Designing a minibinder for ribosomal protein bS6

The target is the small ribosomal subunit protein bS6 from the Bacteroidota/Chlorobiota group.

Target sequence: MNNNHYEITVIYNGMLEDDQVKPYVDQTVEMISRHGGTIKNTDVWGRRRLAYPIDKKNNGYYIQFAVEAPGEMVHHLERFFHIEENVMRHLILQFSQRDLQRREEAKEKHAAAAAAEAAARAAEEAAAAGDVDDED

Starting minibinder: DEEREKLELLRIYLRYAAREAVEEAPDHWTPDQVVEYFLIRVEFALRRLDLTDAELEEAFEMADALADELAEALKRKRRRR

In silico complex, binder last:
């Protein structure tokens, strides 16, 4: 039986206190385990201003899970997230091993390209300042 | 000045993040999933920067515009199929 790699981002109601959020996080973890998932990494981002408001709320409590699981897990998690009002938004993304490798390679390529462009613009500004500004 | 340089760097990194999302998103992801993935990456980038409220507001405006462009690019890419 083949397992898939998932990144699961959950945005819980940010109006809740940390101890009020914890039961919903624990339930998420339990649902993952119950349906054959193994959590490889948990990244707790905490309470953050939402990039886009959800139901006029500005704050969400963000957690991202890296999970290896059979595909059947996804249906059960989506059902749970859909029913639970304190889960404001969720995102379940499937990655193949090639997808993960491509993401790492692309990250390096785009970071290098962005850094090169930023350096080129800074050099242009420095040259322009030197040409126009005989400062002092 | 430092504020202008910070916004310029932010604009550059956001543009490359959007390009990466278009190029590397698996075909089995829905367009909504790709857009949300991009916005999550914007959240990560912003967490690493010490932005003023004005800079943050401008960053959200840039991200909104890029998300719209990303959604349109994905619709065109998948229509060819």
């Amino acid at each position: 039986m083949n397992n898939n790699h998932y990144e699961i981002t959950v945005i819980y109601n940010g109006m809740l206190e940390d101890d009020q959020v914890k039961p919903y996080v624990d339930q998420t973890v339990e649902m993952i385990s119950r349906h054959g998932g193994t959590i490889k990494n948990t990244d707790v981002w905490g309470r953050r201003r939402l990039a886009y408001p959800i139901d006029k709320k500005n704050n969400g409590y963000y957690i991202q899970f890296a999970v290896e699981a059979p595909g059947e897990m996804v249906h059960h998690l989506e059902r749970f997230f859909h029913i639970e009002e304190n889960v404001m938004r969720h995102l379940i993304l499937q990655f193949s091993q090639r997808d993960l490798q491509r993401r790492e390679e692309a990250k390096e390529k785009h970071a290098a390209a962005a850094a090169a462009e930023a350096a080129a613009r800074a050099a242009e500004e420095a040259a322009a300042a030197g040409d126009v500004d005989d400062e002092d | 000045d430092e504020e202008r340089e910070k916004l310029e760097l932010l604009r550059i990194y956001l543009r490359y993040a959007a390009r990466e999302a278009v190029e590397e998103a698996p075909d089995h992801w829905t367009p909504d999933q790709v857009v949300e993935y991009f916005l999550i990456r914007v959240e990560f980038a912003l967490r690493r920067l010490d932005l003023t409220d004005a800079e943050l507001e401008e960053a959200f405006e840039m991200a909104d515009a890029l998300a719209d462009e990303l959604a349109e690019a994905l619709k065109r890419k998948r229509r060819r199929r």

Nothing here was measured: all structures and effects on binding are a model's predictions.

We begin with Y37P, in the binder's second helix. The starting design cannot be placed reliably on the target, so Y37 has no known partners. The predicted effect is negative. The placement stays uncertain, and proline probably disturbs the helix.

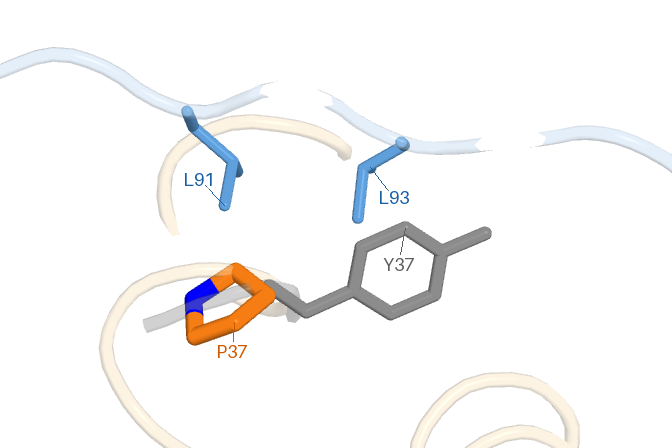
Y37P near target L91 and L93, with the old binder laid onto the new pose; old side chains are gray, new ones orange and target residues blue. Each close-up shows one of several predicted models, with close polar atoms joined by dashes; the text follows the consensus of the predictions, so the two can differ.

Y16A shortens a tyrosine in the first helix, also without established contacts. The calculation disfavors it. There is still no dependable pose, so contacts cannot tell us why.

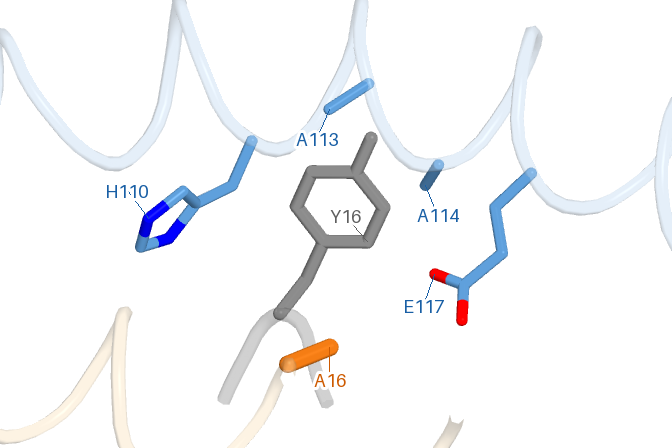
Y16A with target H110, A113, A114 and E117.

R47W replaces a second-helix arginine whose partners are likewise unknown. Predicted binding is greatly improved. The binder now takes a definite position, with W47 against target W45, R48 and Y62. A broad indole ring probably suits these aromatics, whereas arginine would bring its charge close to R48. This becomes the best design so far, and we build on it.

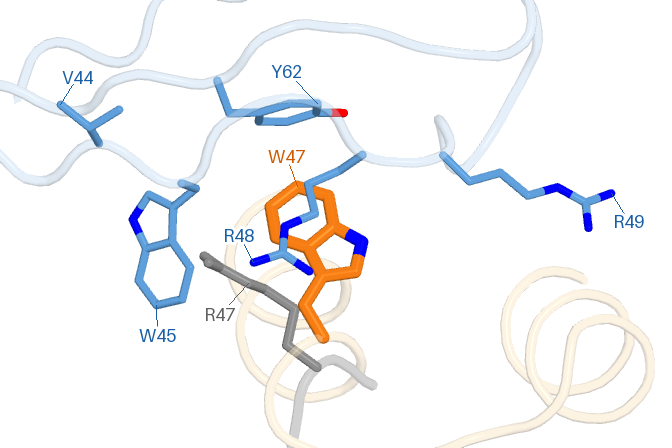
R47W with target W45, R48 and Y62.

One turn away, F44I changes a ring that touches target W45 and Q64. Predicted binding is essentially unchanged. Isoleucine keeps only the W45 contact, suggesting that a ring is dispensable here. We retain F44.

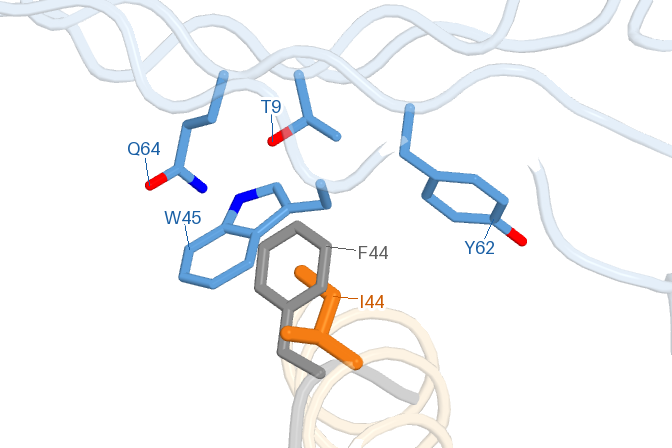
F44I with target W45, Y62 and Q64.

I12A trims a first-helix side chain lying against target A114, E117, A118 and R121. The modelled interaction gets weaker. Alanine makes no lasting contact, and binder E8 and R15 lose their salt bridges to target R121 and E117. The isoleucine seems to hold the two helices together.

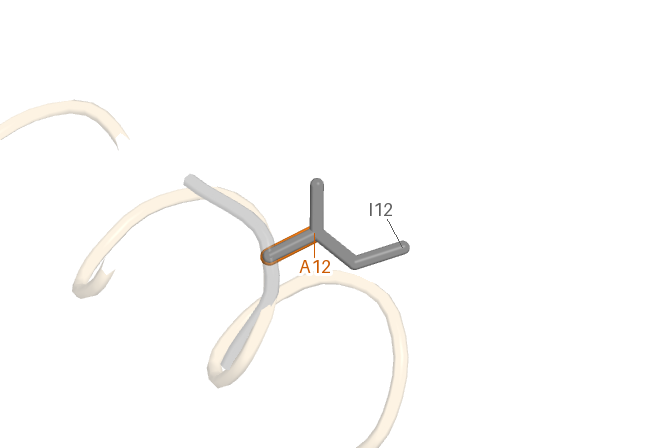
I12A, with the old binder laid onto the new pose and no target residue near enough to draw.

Farther along that helix, E24D shortens a glutamate that rests against target R103. This mutant is disfavored. Aspartate touches target A106 instead, and binder E20 loses contact with A106 and K107. The same charge on a shorter stem apparently fits less well.

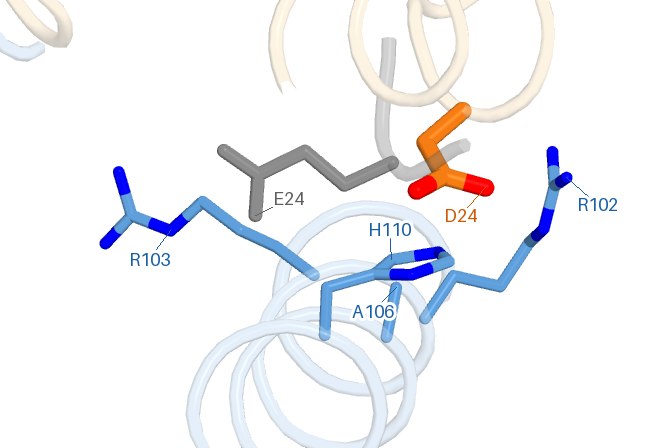
E24D with target R102, R103 and A106.

E43Y alters a well-connected residue of the second helix. E43 touches and hydrogen-bonds to target Y62 and A51, the latter through its backbone, and forms a salt bridge with target R89. The mutation is predicted to destabilize the complex. Tyrosine keeps only a touch on A51, so the lost polar bonds are the likely cost.

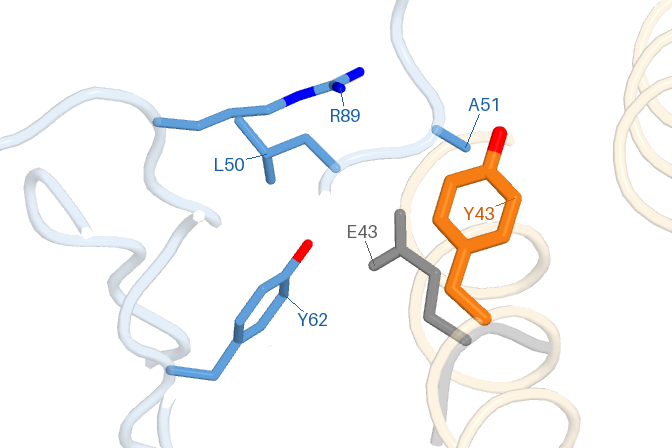
E43Y with target A51, Y62 and R89.

I12E/E43Q puts a charge where isoleucine meets the target helix and removes the charge that pairs with target R89. Predicted binding is reduced. The binder shifts, E12 finds no stable partner, and Q43 keeps the Y62 hydrogen bond but loses the salt bridge and backbone bond. Either mutation could be responsible.

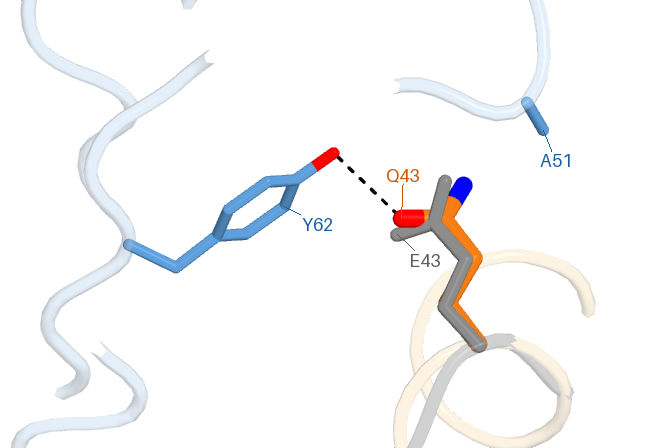
E43Q with target A51 and Y62, the old binder laid onto the new pose.

Next comes E20D/F60I. In the first helix, E20 lies against target A106, K107 and H110; in the third, F60 covers target R49, L50 and A51. The predicted effect is strongly negative. D20 reaches only H110, with a hydrogen bond, and I60 only A51, while binder W47 loses target Y62. Both replacements cover less surface, which may loosen the wider interface.

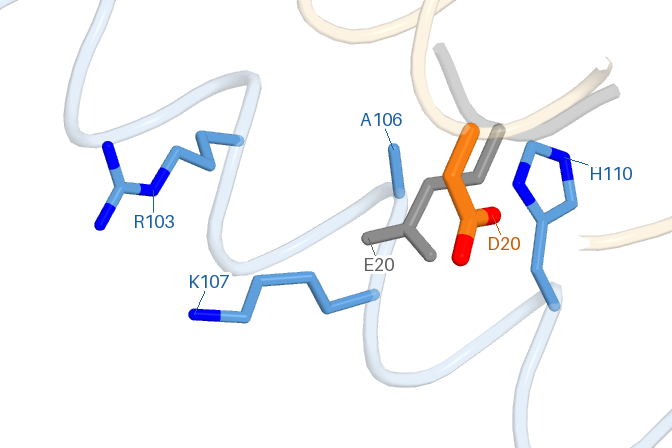
E20D in the double mutant, with target A106, K107 and H110.

E20D alone changes that same glutamate and leaves F60 in place. The modelled interaction weakens. Aspartate again bonds to target H110 but gives up A106 and K107, so length probably matters. The penalty is smaller than the pair's, suggesting that F60I added to it.

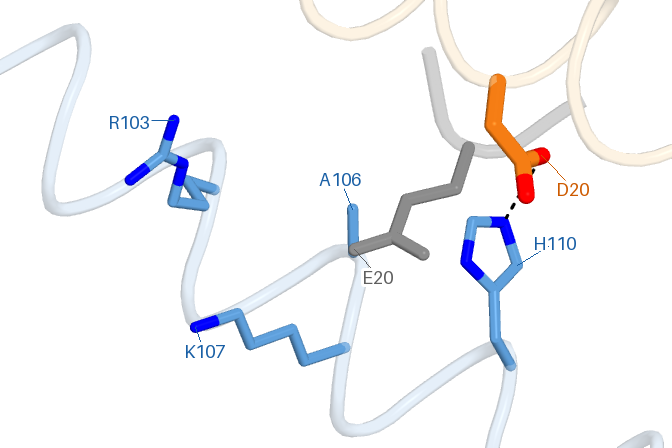
E20D alone, with target A106, K107 and H110.

F60D puts an acid in place of the ring over target R49, L50 and A51. The calculation disfavors this mutant. D60 touches target A51 and Y52, and binder E43 loses its hold on A51. Despite new contacts elsewhere, a small charged group seems a poor substitute for the ring.

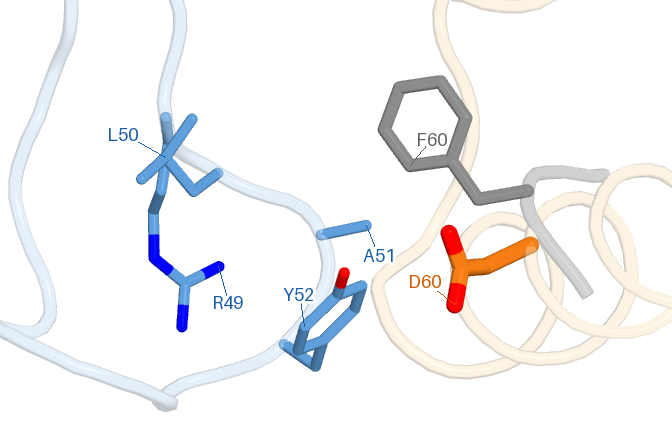
F60D with target R49, L50, A51 and Y52.

In Y37F/E43D, a tyrosine that touches target L93 and hydrogen-bonds to R103 loses its hydroxyl, and the glutamate bonded to target A51, Y62 and R89 is shortened. Predicted binding is sharply reduced. The binder can no longer be placed with confidence. Polar bonds at both sites may be disrupted, but we cannot divide the blame.

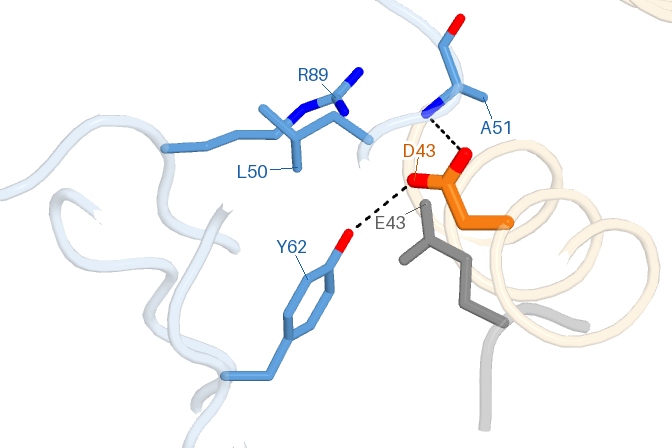
E43D with target A51, Y62 and R89.

Y16H/E36F changes two helices. Y16 lies along target A113 and A114 and hydrogen-bonds to E117; E36 bonds to target Y52, pairs with R89 and touches L91. The predicted effect is negative. Histidine keeps the E117 bond with less surface contact, while F36 meets target I11, R89 and L91 without polar bonds. Either the smaller ring or the lost charge could explain it.

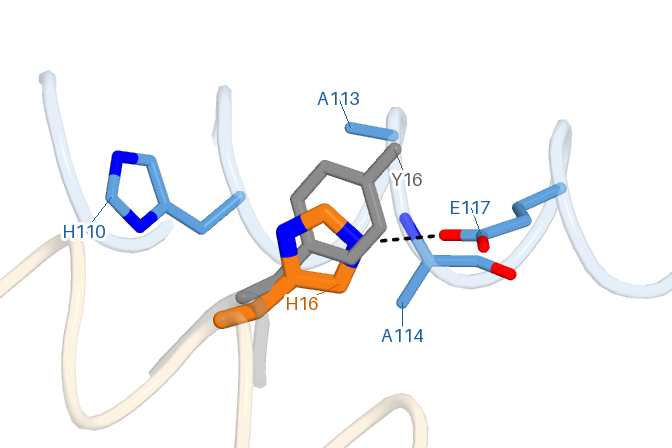
Y16H with target A113, A114 and E117.

E23S/Y37R replaces a first-helix glutamate, which pairs with target K109 and hydrogen-bonds to H110, and the tyrosine beside target L93 and R103. This pair is predicted to destabilize the complex. The pose moves and S23 has no persistent contact. R37 gains a salt bridge with target E7 but sits near the positive R103. Repulsion and the lost bonds may both contribute.

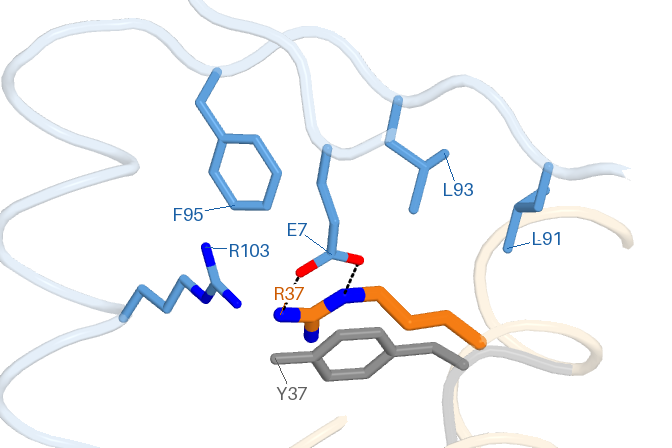
Y37R with target E7, L93 and R103.

E24L makes the residue against target R103 nonpolar. Here the modelled interaction gets stronger. Leucine touches both R102 and R103, and there is a backbone hydrogen bond with R102. Since aspartate fared worse, the site probably prefers hydrocarbon against the arginine stems to a negative charge. R47W/E24L is now the best design so far.

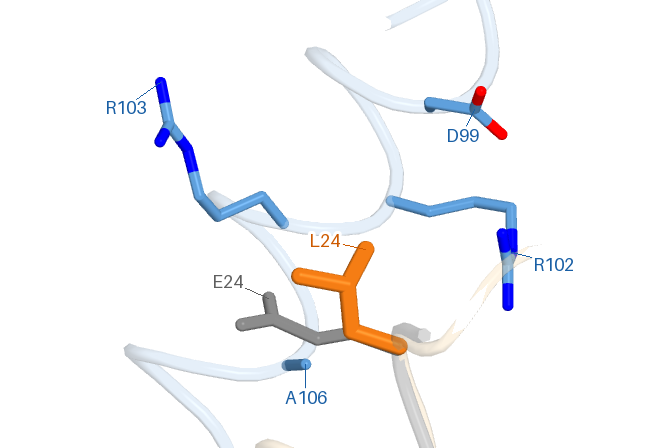
E24L with target R102 and R103.

E43L/A63I replaces the glutamate hydrogen-bonded to target A51 and Y62, and enlarges a third-helix alanine with no regular target contact. Predicted binding is reduced. L43 merely touches Y62, I63 stays off the target, and binder W47 loses its Y62 contact. Missing hydrogen bonds would fit the other results at position 43, though A63I may contribute.

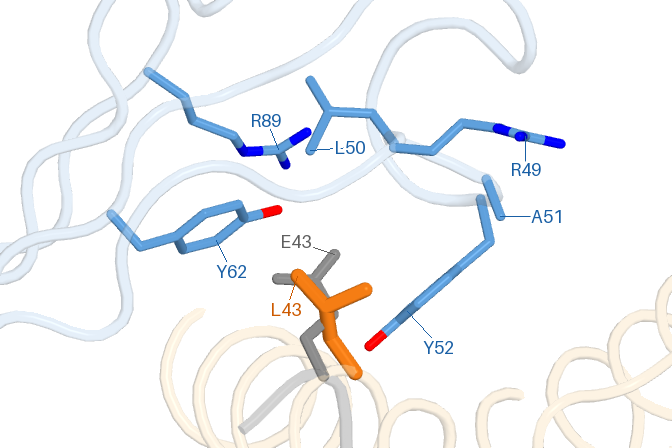
E43L with target A51, Y62 and R89.

Q33Y changes a second-helix glutamine that lies over target L91 and L93 and hydrogen-bonds to the backbone of I92. It is heavily disfavored by the calculation. No reliable pose remains. The bulky ring probably cannot reproduce the amide's bond to the target strand.

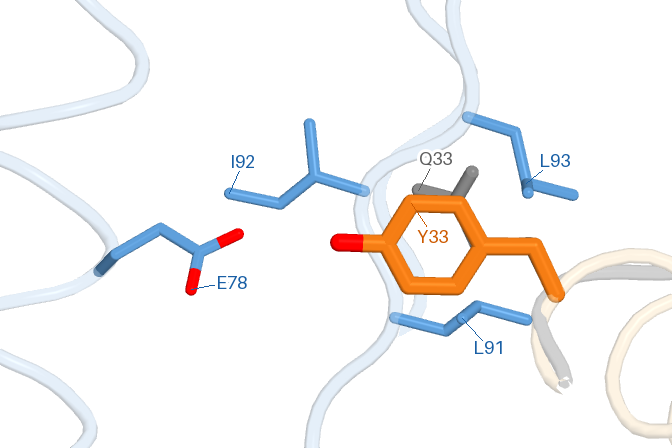
Q33Y with target L91, I92 and L93.

F44K/D53N replaces the ring against target W45 and a third-helix aspartate that now pairs with target R49. The predicted effect is positive. K44 still touches W45, and binder I40 now does too, while N53 loses the salt bridge. Lysine may favor the nearby target D43, but the contacts do not clearly explain the gain, and neither mutation was tried alone. Both are kept.

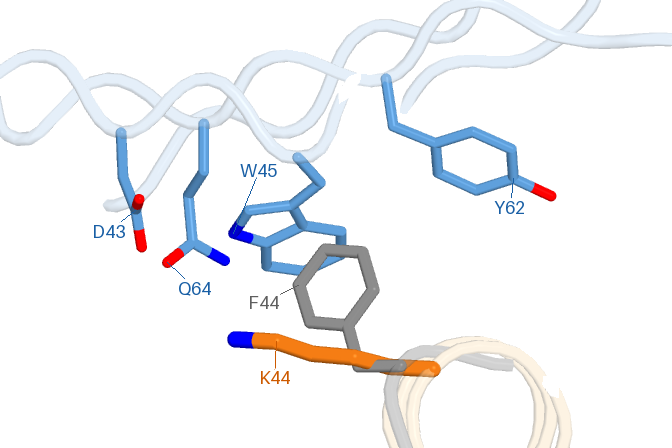
F44K with target D43, W45 and Y62.

The best design overall is therefore E24L/F44K/R47W/D53N, with a confidently modelled interface and far better predicted binding than the start.

Final sequence: DEEREKLELLRIYLRYAAREAVELAPDHWTPDQVVEYFLIRVEKALWRLDLTNAELEEAFEMADALADELAEALKRKRRRR

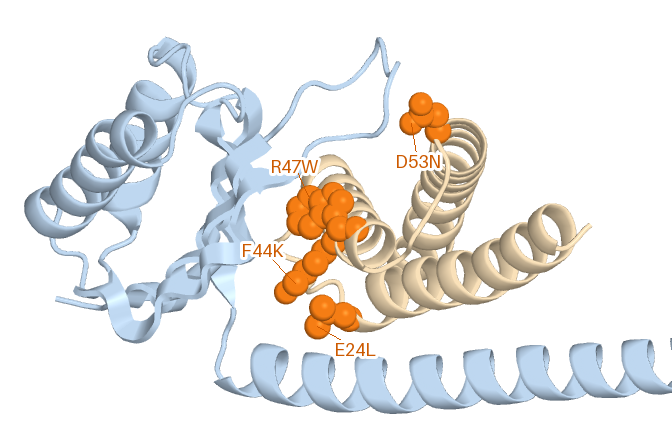
The final complex, with the target pale blue, the binder pale orange and the changed side chains as orange spheres.

What does this target want? The predictions favor a binder that covers both its sheet and its long C-terminal helix. On the sheet, the clearest gain comes from tryptophan at binder position 47, against target W45, R48 and Y62. Around it, they favor glutamine at 33 for the backbone of target I92 and glutamate at 43 for target Y62 and R89. Binder E36 and Y37 are worth keeping, though their evidence is less direct. Position 44 is more tolerant, with lysine favored in combination with N53. Phenylalanine is preferred at 60, although it makes no steady target contact in the final model.

Along the target helix, the predictions favor nonpolar bulk at binder positions 12 and 24 and a full-length glutamate at 20, with Y16 and E23 retained beside target E117 and K109. They argue against shortening these side chains, putting proline into the second helix, or trading the polar bonds at 33 and 43 for bulk.